Q: How does a small protein grip a site crowded with arginines, where charged and aromatic side chains mingle with a few aliphatic ones? The target is a pyridoxamine 5'-phosphate oxidase N-terminal domain-containing protein from Actinomycetes, and the binder is a 93-residue minibinder.

Target: MAHSDEFLAFWGERHLCTLTTLRPDGTPHVVPVGVTYDPETATARVITHGASRKARNLRDGGVAVVCQVDGARWSTLEGVAAVRGDATAVADAERRYALRYREPRPNPERVVIEIQVTRFLGTLR

Starting binder: DERLESELSDFGDYLAALAQSDVVDEVSNLLNDIAEGIRALAAGEGSVRETVRRIRRLMRQLRKAALGSGSLTREEYEALYAEAEYLLEAALA

A: It has to repay the cost of stripping water from those groups. All structures and binding effects here come from computer prediction, not from laboratory measurement.

Q: The binder's loop residue S21 makes a backbone hydrogen bond to target R102. Does S21Y leave affinity intact?

A: Yes, predicted affinity is about the same, so the starting design stays. The tyrosine rests against target H15 and L16, which may just offset losing the hydrogen bond.

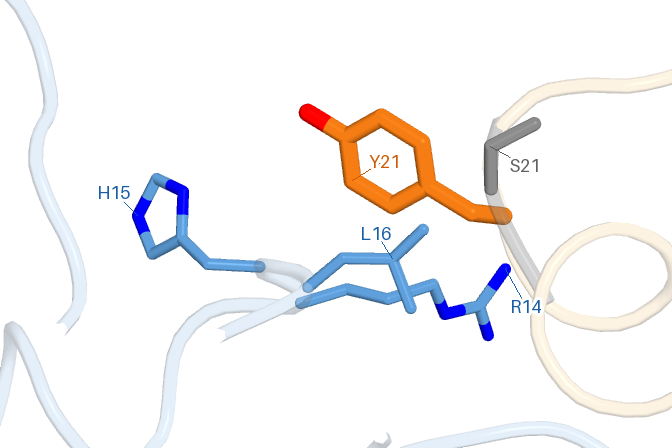
S21Y beside target R14, H15 and L16, with the old side chain gray, the new one orange and target residues blue. The close-ups each come from a single predicted structure, whose polar contacts are dashed; some don't hold up in repeat predictions, and the text doesn't count them.

Q: S6, in the binder's first helix, has no steady partner. Does S6E improve affinity?

A: Yes, predicted affinity improves greatly, making this the best design so far. The glutamate forms a salt bridge with target R23 and lies against target R53. Elsewhere, binder D10, E36 and R39 gain contacts with target V31, R105 and H49, respectively. An acid between arginines probably helps seat the whole binder.

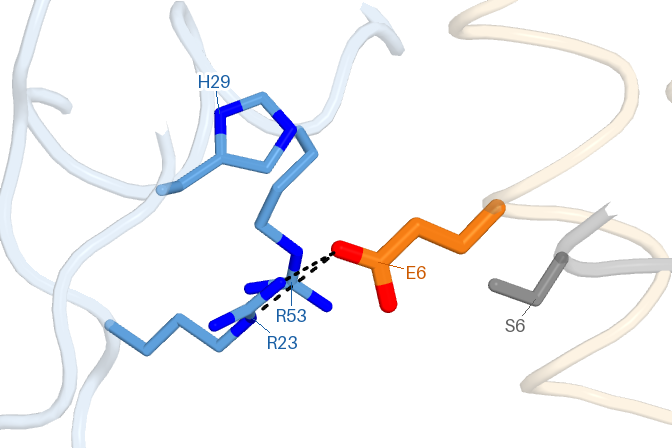
S6E with target R23, H29 and R53.

Q: D25, in the binder's second helix, forms a salt bridge with target R102. Does D25E weaken binding?

A: No, modelled binding looks unaffected, and D25 stays. The longer acid only grazes R102. Binder Q20 and E36 lose some packing while binder A17 meets target P32, so the changes may roughly cancel.

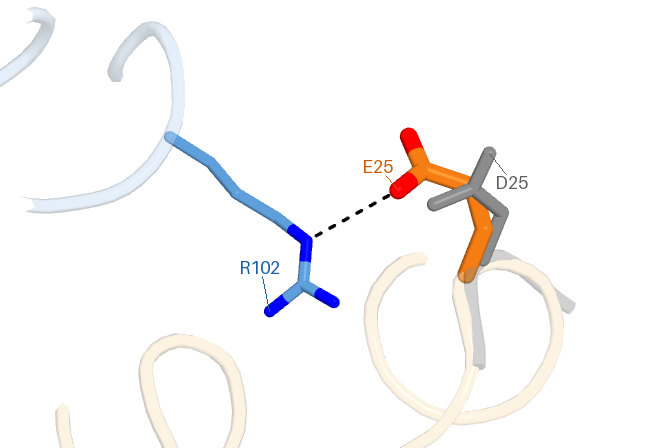
D25E with target R102.

Q: Binder E6 pairs with target R23 and touches target R53. Can the E6K mutant out-bind the best design so far?

A: No, it is predicted to fall far short, so E6 remains. The mutant cannot be placed reliably on the target, leaving no contacts to interpret. Repulsion between lysine and the arginines is a plausible cause.

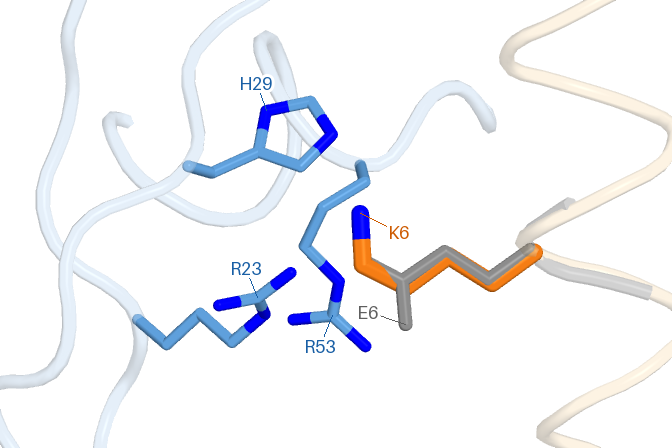
E6K laid onto the earlier design's pose, with target R23, H29 and R53.

Q: N29, in the binder's second helix, has a backbone hydrogen bond with target R105. How does N29Y affect recognition?

A: Predicted recognition suffers, and the mutation is dropped. That bond survives and binder E5 pairs with target R56, but binder E6, E36 and R39 lose interactions with target R23, R105 and H49, respectively. The ring may shift the binder at the expense of distant contacts.

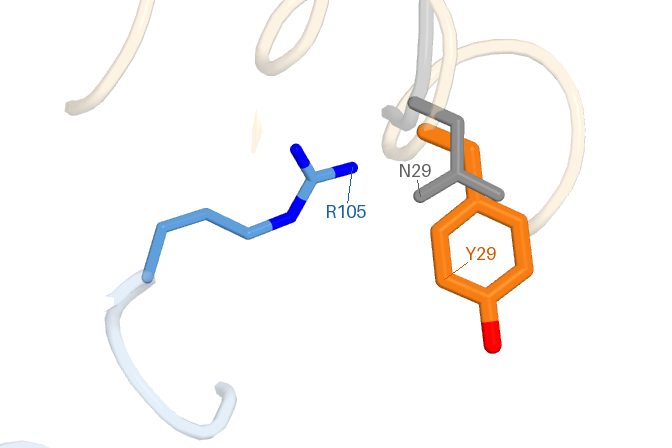
N29Y with target R105.

Q: Q20, in the binder's first helix, lies against target Y97, Y101 and R102 and hydrogen-bonds to that arginine's backbone. Does Q20N leave affinity unchanged?

A: No, computed affinity actually increases, and this becomes the best design so far. Asparagine gives up Y101 and the backbone bond, still touches Y97 and R102, and gains a hydrogen bond to Y97. The shorter side chain seems to place its amide better.

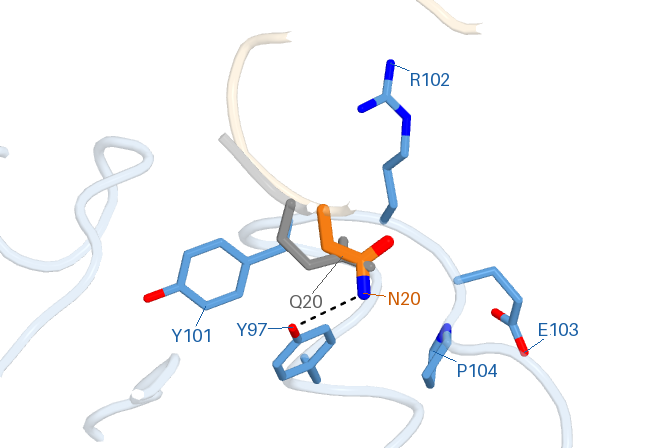
Q20N with target Y97, Y101 and R102.

Q: R39, in the binder's second helix, touches and hydrogen-bonds to target H49. Does R39Y improve affinity?

A: No, predicted affinity drops sharply, so R39 stays. Tyrosine still touches H49, without the hydrogen bond. That loss need not be the cause, since a broad, rigid ring may simply fit poorly here.

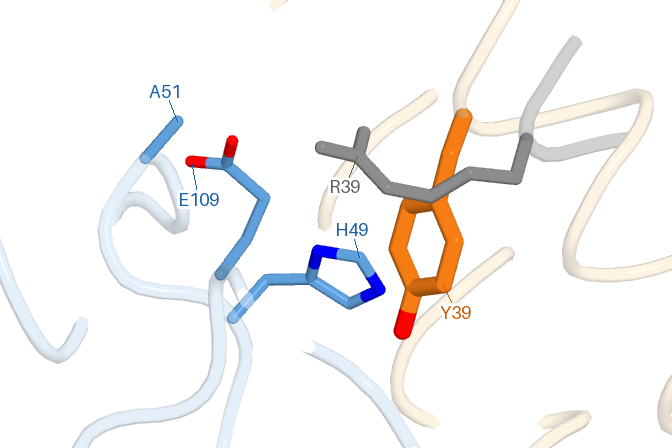
R39Y with target H49, A51 and E109.

Q: D13, in the binder's first helix, hydrogen-bonds to target T48 and forms a salt bridge with target K54. Does D13W weaken binding?

A: Yes, severely in the prediction, and D13 is kept. Tryptophan leans on target H49 but makes neither polar interaction, which is probably a poor exchange.

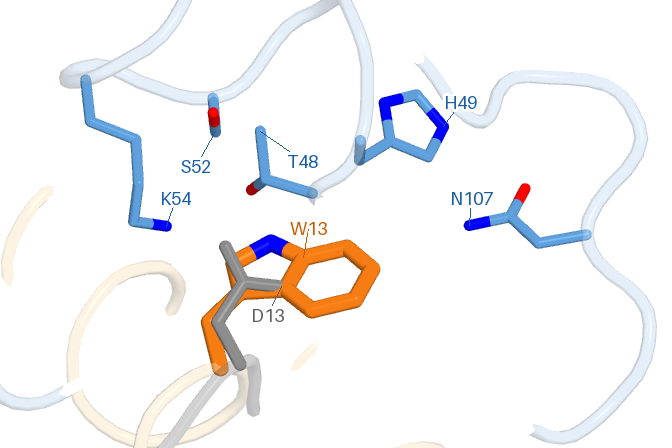
D13W with target T48, H49 and K54.

Q: Binder N20 touches target Y97 and R102, hydrogen-bonding to the former. Can N20L out-bind the best design so far?

A: No, its modelled binding falls short, so N20 remains. Leucine contacts target Y97, Y101 and R102, but its side chain cannot hydrogen-bond. As the two residues are similar in size, polarity appears to matter.

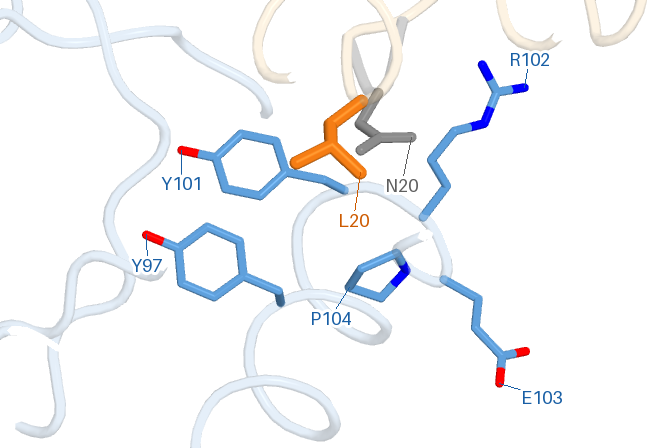
N20L with target Y97, Y101 and R102.

Q: A19, in the binder's first helix, makes a backbone hydrogen bond to target R102. What does A19Y do to recognition?

A: Predicted recognition suffers badly, and alanine stays. The tyrosine reaches target R14 and Y101, but the backbone bond disappears. A small side chain probably lets the main chain approach R102.

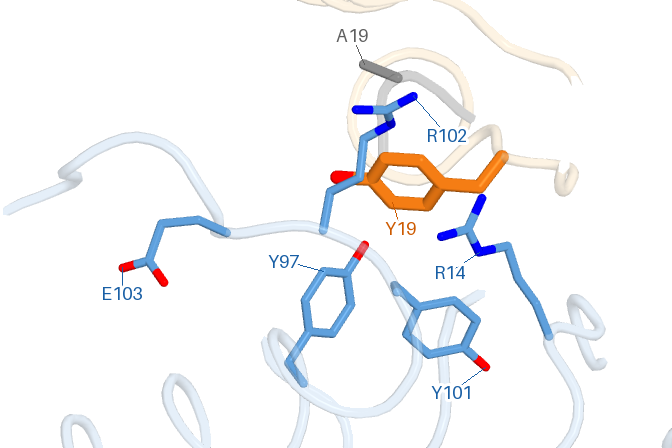
A19Y with target R14, Y101 and R102, the old binder laid onto the new pose.

Q: Y14, also in the binder's first helix, sits against target P32. Does Y14R leave affinity intact?

A: No, computed affinity drops steeply, so Y14 is retained. No dependable binding arrangement emerges. Aromatic rings pack well against proline, and arginine presumably sacrifices that fit while bringing positive charge to a basic site.

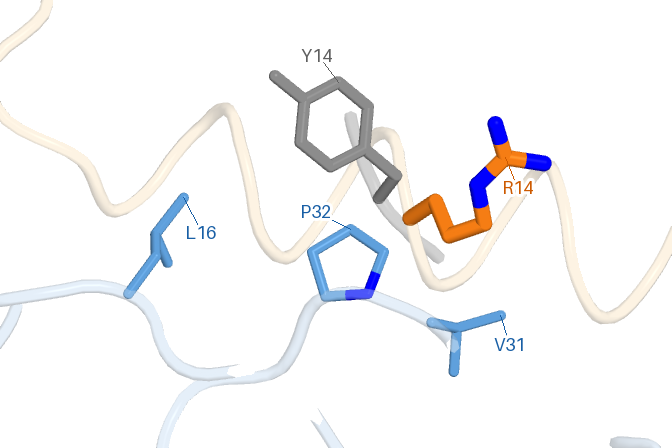
Y14R with target L16, V31 and P32.

Q: S28, in the binder's second helix, touches target R102. Does S28D improve affinity?

A: No, predicted affinity drops, and serine stays. Aspartate adds a salt bridge to R102, and binder S21 gains a backbone hydrogen bond to target R14, so the contacts do not explain the decline.

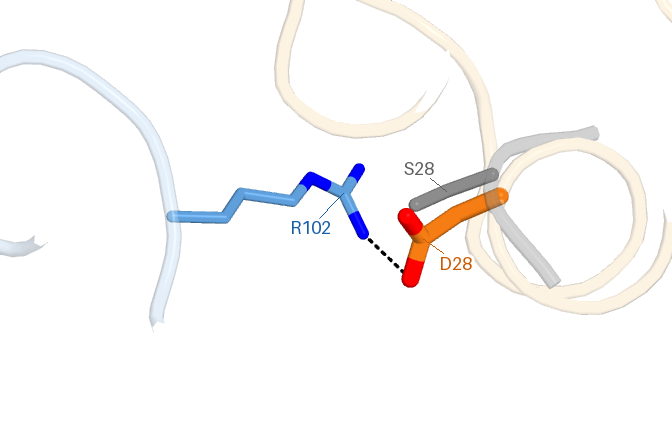
S28D with target R102.

Q: In the binder's loop, S21 now only brushes target R14 and R102. Does S21M weaken binding?

A: No, it greatly strengthens predicted binding and gives the best design so far. Methionine nestles against target R14, H15, L16 and Y101, although binder N29 loses its backbone bond to target R105. A flexible hydrophobic chain may fit this patch better than tyrosine, though that comparison spans different versions of the binder.

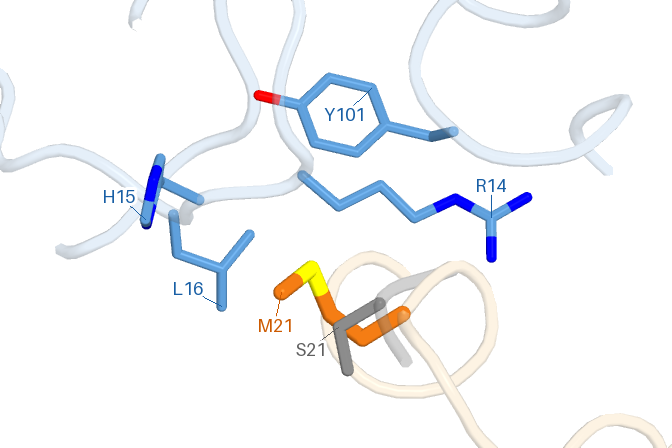
S21M with target R14, H15, L16 and Y101.

Q: Binder N20 still hydrogen-bonds to target Y97 and touches target R102. Can N20F out-bind the best design so far?

A: No, it is expected to fall far short, and N20 stays. Phenylalanine meets target Y97, Y101 and P104, and binder N29 regains its backbone bond. As with leucine, nonpolar packing seems unable to replace the hydrogen bond to Y97.

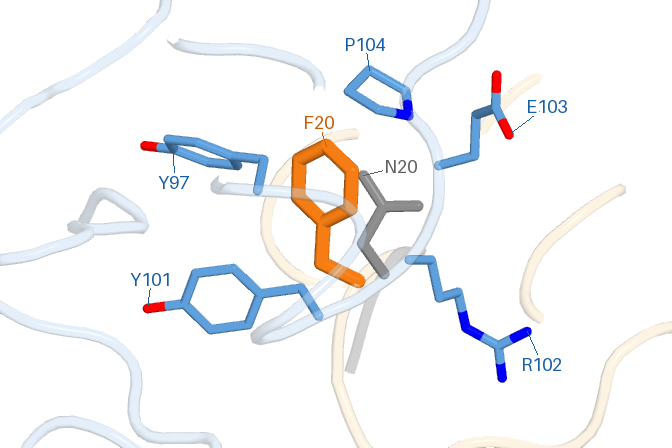
N20F with target Y97, Y101 and P104.

Q: N32, in the binder's second helix, rests on target R105. How does N32F affect recognition?

A: Modelled recognition suffers, so the mutation is set aside. The ring still touches R105, but binder E36 stops packing there and binder D13 loses its hydrogen bond to target T48. The added bulk may nudge the binder out of position.

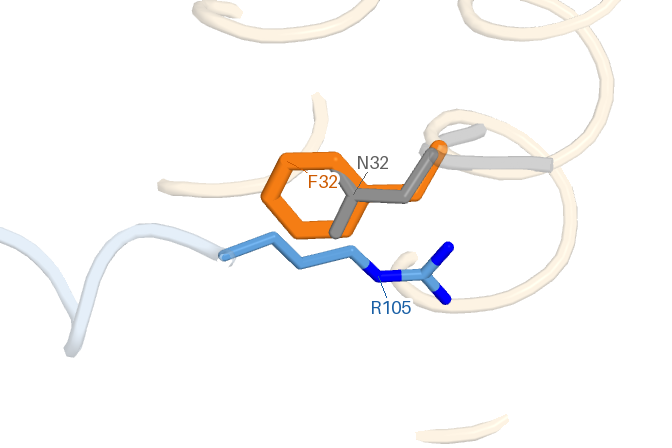
N32F with target R105.

Q: Binder R39 now touches target H49 without a hydrogen bond. Does R39I leave affinity intact?

A: Yes, predicted affinity holds, and without a clear gain R39 stays. Isoleucine also touches H49, binder S9 and D13 gain hydrogen bonds to that histidine, and binder N29 recovers its backbone bond to target R105. Arginine's charge therefore looks dispensable, suggesting that tyrosine's problem is shape.

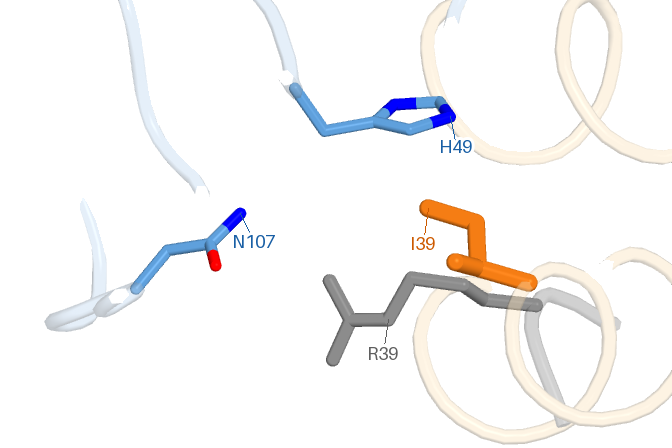
R39I with target H49 and N107.

Q: Which design comes out best overall?

A: The one carrying S6E, Q20N and S21M. It is predicted to bind far better than the start, with a confidently modelled interface.

Its sequence: DERLEEELSDFGDYLAALANMDVVDEVSNLLNDIAEGIRALAAGEGSVRETVRRIRRLMRQLRKAALGSGSLTREEYEALYAEAEYLLEAALA

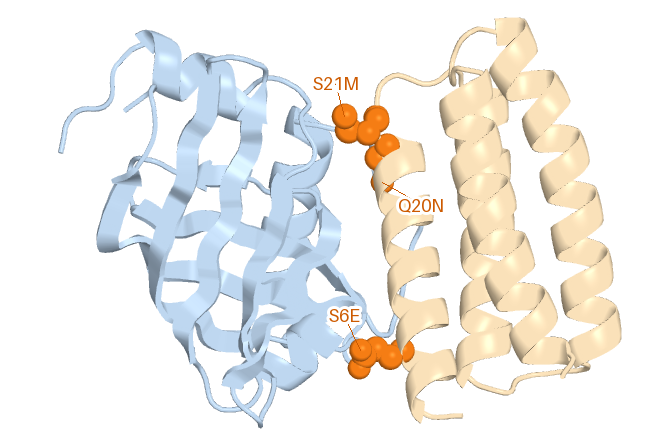
The whole final complex, with the target pale blue, the binder pale orange and the side chains changed by S6E, Q20N and S21M as orange spheres.

Q: What does this target want from a binder?

A: The predictions favor well-placed acids: binder E6 at target R23 and R53, and binder D13 at target K54 and T48. Binder D22 also pairs with target R14, and binder D33 and E36 with target R105, though no mutant tests these. Around the binder's loop, they favor a small residue at 19 with its backbone near target R102, a short amide at 20 for target Y97, and a flexible hydrophobic chain at 21 for target R14, H15, L16 and Y101. They also favor keeping the ring of binder Y14 against target P32.

They disfavor positive charge at binder positions 6 and 14, nonpolar replacements at 20, and aromatic bulk at 13, 19, 29, 32 and 39. Even an acid must suit its position: aspartate at binder position 28 adds a salt bridge yet lowers predicted affinity.